The target was a PH domain-containing protein, or possibly a single domain of it. Its site was a long, mostly helical surface where nonpolar patches lay among charged side chains.

Target sequence: MTQATWLGMEQKQHEWMQAVTEALSDLLAARVAQATLLEAMLVSHPDPGMLRKAWDELSSQRIAYVAQKKALADDPRPMDAYTLEQFQAWEEKLNRYFPRDVDTP

The starting design was a 73-residue minibinder with two helices: EAEKFFRRFRRHFRRTRRALEEIARRKRERASSGISRAFAEDFAKETLRDADRIYDGLYVQFRFLFRFLERFR

Predicted starting complex, target first:
């Protein structure tokens, strides 16, 4: 292996690492923008009960889809697991934002 | 070369983290309701944690890759 070949490979690795770092930073920036819109929607929502119902319906559809694919696949995809974790995290957040009554009349 | 890369990498991370901290601070200052305050706290915790995890993970992998490349020079 020539030294010129190794230097060329090293430069491409540097460029790749920088590109990955920048892409993740871009995703963090997109997350900030999306979080801001979600905050505005949560604070201004006229009917938290309907919001919660819609979330329960939509998230259940995605959870069921992931479970069906998992049962049919020999090699479950990491993105499906990451998706379920995010749905659970949002469920926990919604429980804090719109606390449910612990006492039943 | 490695030193220059990691100096740029750390600078980028510090700038990004400071920007996220400032955004989180402004959200807490603007919080006018219990929901807005709870959301601002979740945003700060989750976003800074994820940024720290991403950059720490990248640092470890990049450092390993540089050491690997040095063995084959």
């Amino acid at each position: 292996m020539t030294q010129a070949t190794w230097l060329g490979m090293e430069q491409k690795q540097h460029e790749w690492m920088q590109a990955v770092t920048e892409a993740l930073s871009d995703l963090l920036a997109a997350r900030v923008a999306q979080a801001t819109l979600l905050e505005a929607m949560l604070v201004s929502h006229p009917d938290p009960g309907m919001l919660r119902k819609a979330w329960d319906e939509l998230s259940s559809q995605r959870i069921a889809y992931v479970a069906q694919k998992k049962a049919l696949a020999d090699d479950p995809r990491p993105m499906d697991a990451y998706t379920l974790e995010q749905f659970q995290a949002w469920e926990e957040k919604l429980n804090r934002y719109f606390p449910r009554d612990v006492d039943t009349p | 070369e490695a030193e220059k890369f990691f100096r740029r990498f750390r600078r980028h991370f510090r700038r990004t983290r400071r920007a996220l901290e400032e955004i989180a601070r402004r959200k807490r200052e603007r919080a006018s309701s219990g929901i807005s305050r709870a959301f601002a706290e979740d945003f700060a915790k989750e976003t800074l944690r994820d940024a720290d995890r991403i950059y720490d993970g990248l640092y470890v992998q990049f450092r390993f890759l540089f050491r690997f490349l040095e063995r084959f020079r």

The binder's second helix supplied most of the contacts, running from target Y97 and F98 at one end of the site to target W6 at the other. Nothing was measured in a lab: the structures and the effects of the mutations were all computed predictions.

## Mutant 1: positions 39, 65, 66

Changing F to L at position 39, L to I at 65 and F to L at 66 strengthened predicted binding, making this the current lead. The smaller L39 kept target E39, L42 and Y97 but gave up A35 and L38. Binder I65 only grazed target Q13, while L66 still covered H14 and M17. Binder S36 lost its hydrogen bond to target E39, but a new salt bridge from binder R73 to target E10 may have helped.

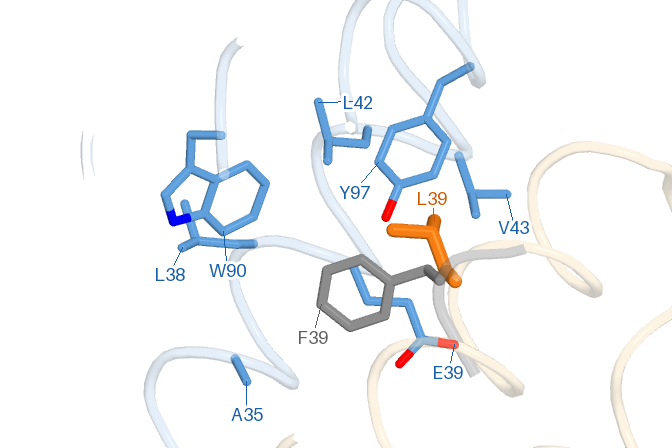
F to L at position 39, with the old side chain gray, the new one orange and target residues, including E39, L42 and Y97, blue. Only one of the repeated predictions is pictured each time, with dashes for its possible hydrogen bonds; the text counts only contacts that most of the models share.

## Mutant 2: positions 27, 46

With K to N at position 27 and E to D at 46, predicted binding was weaker, and the lead stayed. On the first helix, the short, neutral asparagine lost lysine's hydrogen bond to target T36 and salt bridge to E39. Binder D46 still paired with target K93, so position 27 seemed the likelier cause.

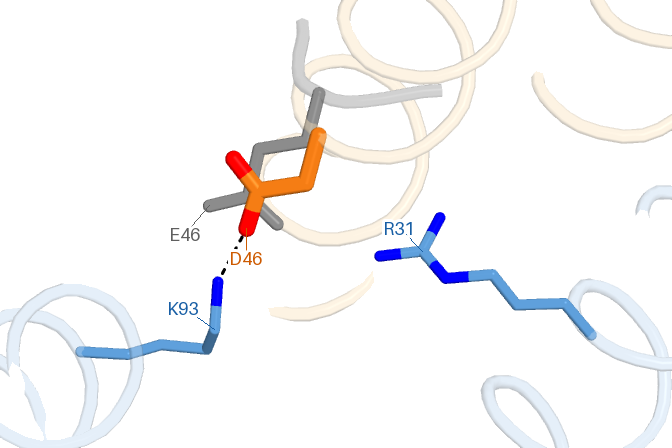
E to D at position 46, with target R31 and K93.

## Mutant 3: positions 16, 38, 66

T to F at position 16, A to G at 38 and L to F at 66 left predicted binding about the same and were not kept. Binder F16 reached target S25 and L28, G38 traded packing against target Y97 for a backbone hydrogen bond, and F66 had the same partners as leucine. The added contacts brought no net benefit.

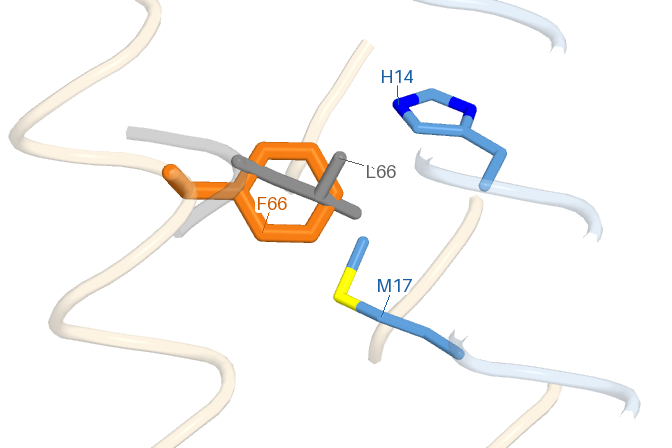
L to F at position 66, with target H14 and M17.

## Mutant 4: positions 46, 50

E to Q at position 46 and D to Q at 50 made predicted binding far weaker, and both were dropped. Midway along the second helix, these acids had formed salt bridges with target K93 and R31, respectively. The mutant could not be placed reliably, plausibly because neutral amides cannot balance those positive charges.

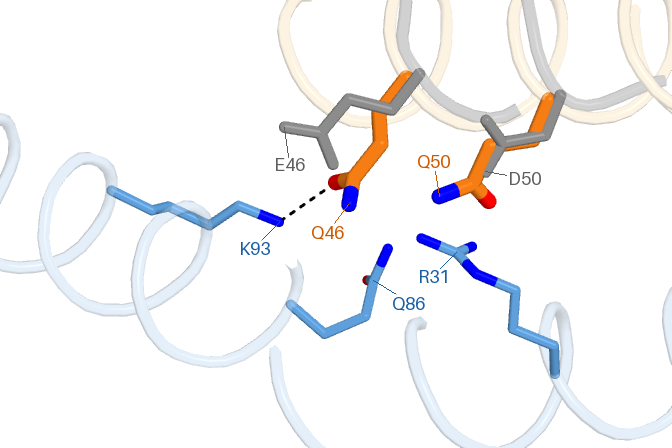
E to Q at position 46 and D to Q at 50, with target R31, Q86 and K93.

## Mutant 5: positions 1, 2

Predicted binding hardly moved with E to Q at position 1 and A to M at 2, so the lead stood. Both original residues had only brushed target H14. Q1 did likewise, and M2 found no consistent partner.

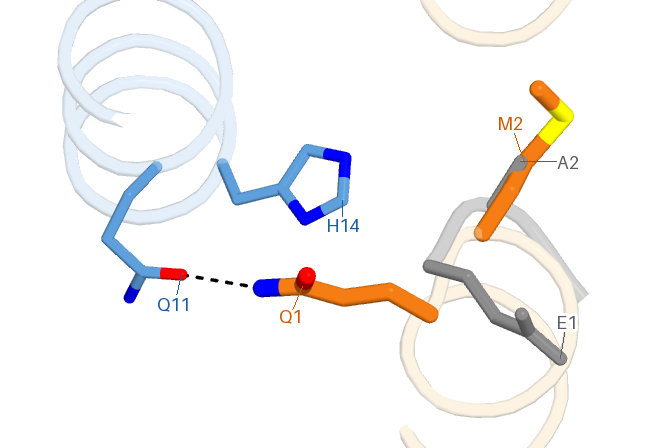
E to Q at position 1 and A to M at 2, with target Q11 and H14.

## Mutant 6: positions 23, 42, 73

I to W at position 23, D to Q at 42 and R to L at 73 gave far weaker predicted binding and were discarded. In the lead, I23 lay against target V32, D42 engaged target K93, R96 and Y97, and the terminal R73 met target W6 and E10. Removing the charges that paired with R96 and E10 could explain the drop, as could tryptophan's bulk, but no dependable placement emerged to distinguish these.

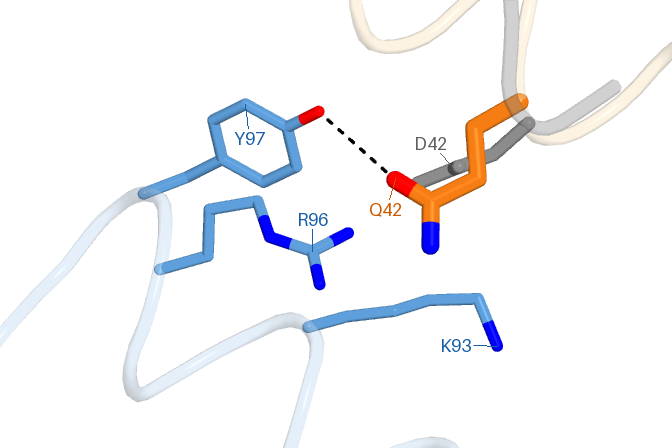
D to Q at position 42, with target K93, R96 and Y97.

## Mutant 7: positions 36, 69

S to A at position 36 and L to M at 69 produced stronger predicted binding and were carried forward. Position 36 made little contact before or after. Near the end of the second helix, M69 retained target W6 and Q13 and added E10, suggesting that a longer, flexible side chain fitted this surface better.

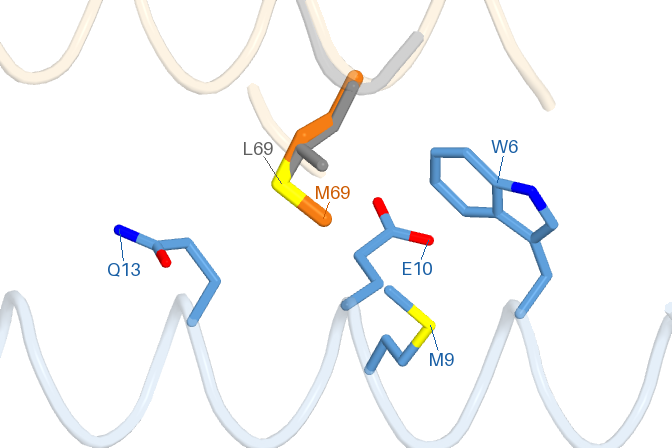
L to M at position 69, with target W6, M9, E10 and Q13.

## Mutant 8: positions 36, 50, 72

After A to Y at position 36, D to Y at 50 and F to W at 72, predicted binding was much weaker, and the lead was retained. Binder A36 and F72 had been marginal contacts, whereas D50 had a salt bridge with target R31. Losing that acid was a reasonable suspect, as in mutant 4, although the complex was too uncertain to exclude crowding by the larger rings.

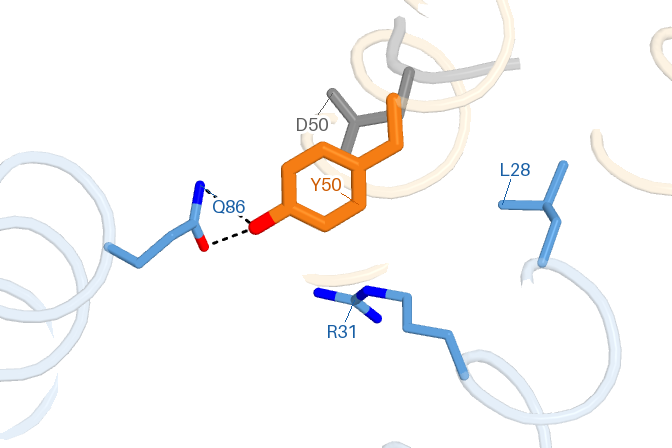
D to Y at position 50, with target L28, R31 and Q86.

## Mutant 9: positions 1, 51

E to S at position 1 and A to T at 51 strengthened predicted binding, and this became the current lead. S1 merely skimmed target E10 and H14, but T51 settled against target L28, which alanine had scarcely reached. Threonine's methyl group plausibly suited that nonpolar neighbor. Binder H12 and M69 also gained target T21 and M9, respectively, while binder Y55 lost its hydrogen bond to target S25.

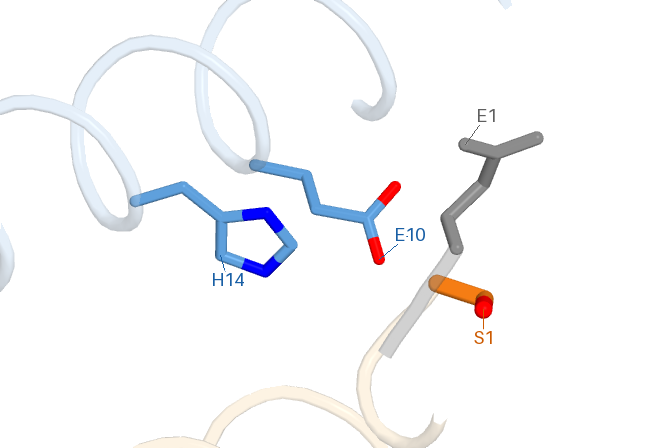
E to S at position 1, with target E10 and H14.

## Mutant 10: positions 2, 38

Changing A to V at both positions 2 and 38 weakened predicted binding, so neither was kept. V2 had no stable contact, and V38 rested on target Y97 as alanine had. Binder D42 and E46 both lost packing against target K93, perhaps because the branched valine shifted the helix.

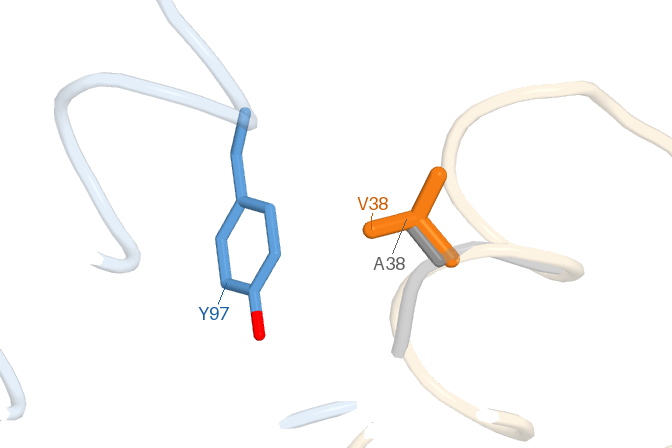
A to V at position 38, with target Y97.

## Mutant 11: positions 2, 39, 72

A to H at position 2, L to Y at 39 and F to Y at 72 left predicted binding essentially unchanged, and the lead stood. H2 formed hydrogen bonds to target E10 and H14, and Y39 to the backbone of target A35, while Y72 made no lasting contact. The new bonds may only have repaid the cost of taking polar groups out of water.

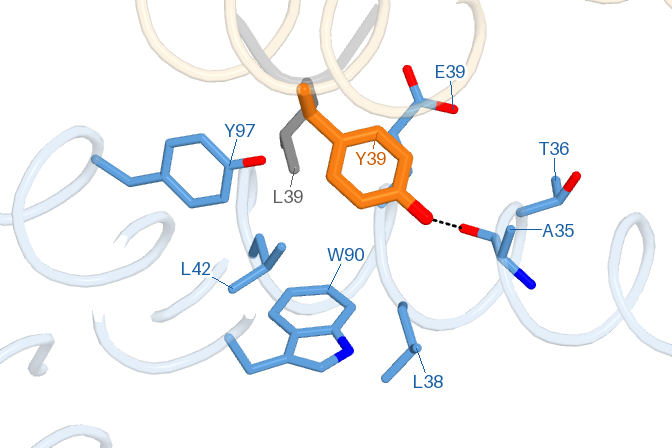
L to Y at position 39, with target A35, E39, L42 and Y97.

## Mutant 12: positions 5, 12

Predicted binding became far weaker with F to L at position 5 and H to Y at 12, and these first-helix mutations were dropped. L5 kept target H14 and M17. Y12 kept target T21 and added E22 and a hydrogen bond to S25, while binder L58 lost T21. These contacts did not explain so large a fall.

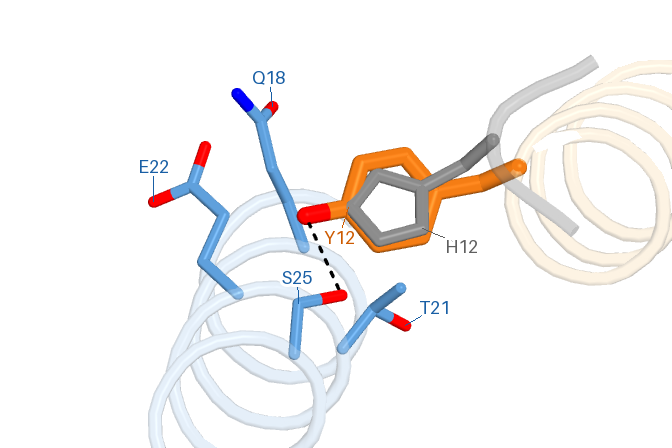
H to Y at position 12, with target Q18, T21, E22 and S25.

## Mutant 13: positions 39, 47

L to F at position 39 and T to L at 47 made no appreciable difference to predicted binding and were not adopted. Phenylalanine regained target A35, while position 47 stayed at the fringe of target L28, R31 and V32. Alongside mutant 11, this suggested that position 39 accepted several large, mostly nonpolar side chains.

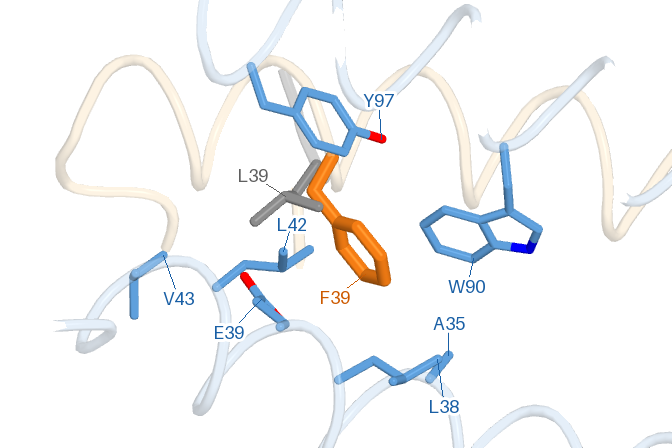
L to F at position 39, with target A35, E39, L42 and Y97.

## Mutant 14: positions 66, 73

L to F at position 66 and R to Y at 73 sharply weakened predicted binding, leaving the lead in place. F66 still covered target H14 and M17, and Y73 added a hydrogen bond to its packing against target W6. Since mutant 3 had tolerated F66, the lost positive charge near target E10 was the likelier cause, although R73 made no salt bridge in this lead.

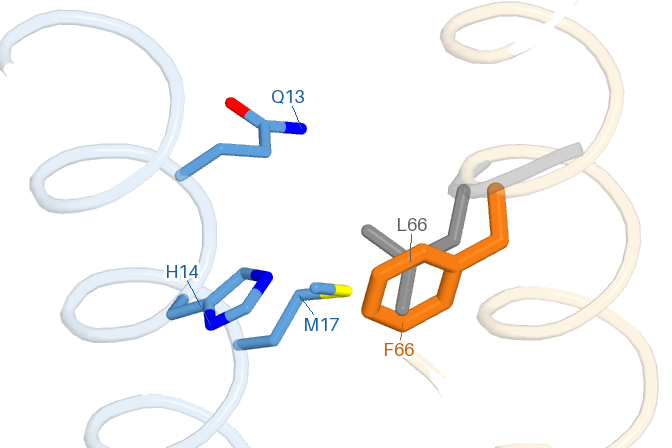
L to F at position 66, with target Q13, H14 and M17.

## Mutant 15: positions 20, 35, 42

With L to M at position 20, I to V at 35 and D to G at 42, predicted binding was far weaker, and none was kept. M20 added target V32, and V35 met target Y97 instead of F98. Glycine surrendered all of aspartate's contacts, including the salt bridge to target R96 and hydrogen bond to Y97. That loss probably dominated, and glycine also tends to destabilize helices.

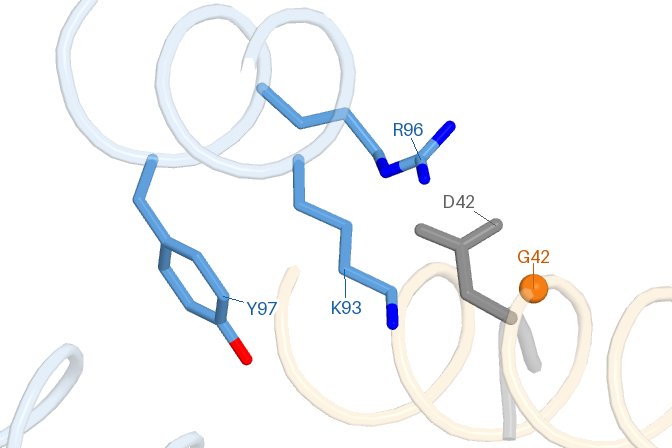
D to G at position 42, with target K93, R96 and Y97.

## Mutant 16: positions 39, 43

L to E at position 39 and F to R at 43 greatly weakened predicted binding and were discarded. Binder L39 had covered target E39, L42 and Y97, and F43 had covered target V32 and A35. No trustworthy arrangement emerged, but charges probably suited this largely nonpolar patch poorly, especially an acid beside the target's own E39.

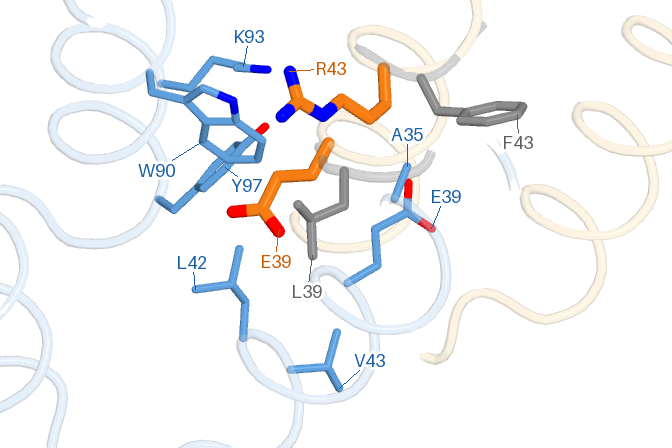
L to E at position 39 and F to R at 43, overlaid on the lead's pose, with target V32, A35, E39 and Y97.

## Mutant 17: positions 27, 46

K to N at position 27 and E to Q at 46 gave far weaker predicted binding, so the lead stayed. The charges that had paired with target E39 and K93 were both gone, and the binder's placement became uncertain. Mutant 2 had shared N27 but kept an acid at 46 and suffered less, which argued for that charge, though the lead had changed in between.

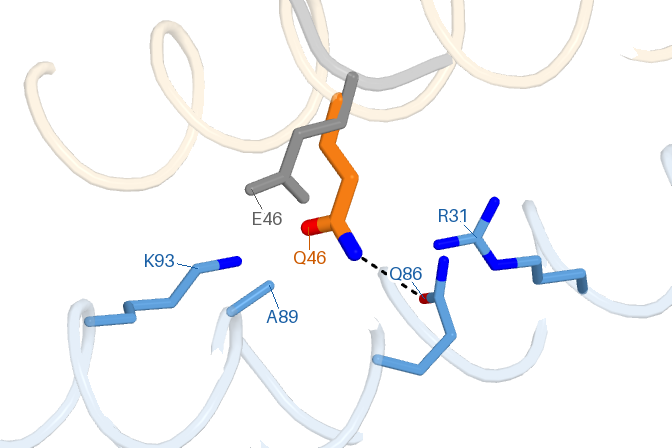
E to Q at position 46, with target R31, Q86, A89 and K93.

## Mutant 18: positions 43, 54

Predicted binding grew stronger with F to T at position 43 and I to W at 54, and both were kept. T43 exchanged phenylalanine's contacts with target V32 and A35 for packing against E39 and K93, with a hydrogen bond to E39. The broad W54 ring kept target L24 and extended over L28 and Y82, while binder T47 gained a hydrogen bond to target R31. Either the wider nonpolar coverage or the new polar contacts could have been responsible.

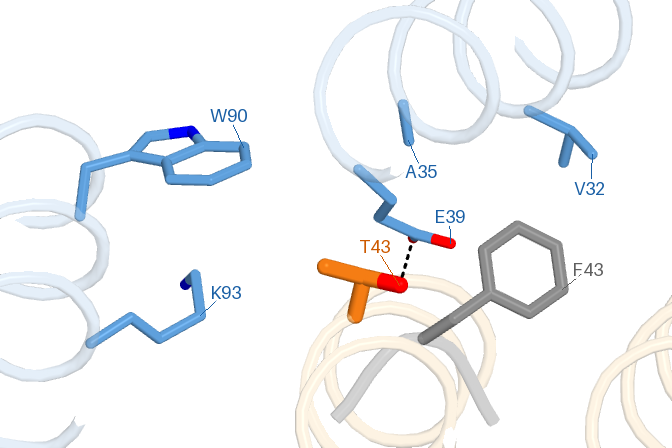
F to T at position 43, with target V32, A35, E39, W90 and K93.

## What the predictions favored

Mutant 18 was the best design overall, with a confidently modelled interface and far stronger predicted binding than the start.

Final sequence: SAEKFFRRFRRHFRRTRRALEEIARRKRERASSGIARALAEDTAKETLRDTDRWYDGLYVQFRFILRFMERFR

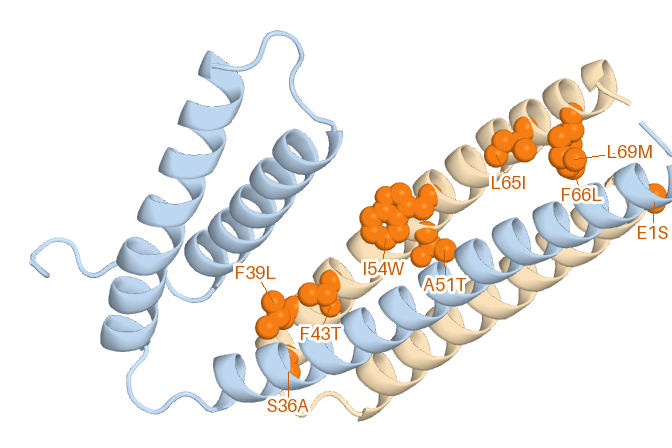
The final complex, with the target pale blue, the binder pale orange and side chains that differ from the start as orange spheres.

The predictions favored complementary charges: acids at binder positions 42, 46 and 50 facing target R96, K93 and R31, and lysine at 27 facing target E39. Every mutant that removed one had weaker predicted binding, although each carried other mutations too.

They also favored nonpolar coverage along the site, with leucine or an aromatic at binder position 39, and binder F5, F62 and L66 around target M17. Tryptophan at 54 and threonine at 51 over target L28, threonine at 43 beside target E39, and methionine at 69 near target W6 all accompanied gains, though none was tested alone.

The changes to avoid, on this evidence, were neutralizing the salt bridges, placing charges at binder positions 39 and 43, and probably introducing valine at 38, replacing R73, or altering F5 and H12 together. Extra contacts alone did not reliably mean stronger predicted binding.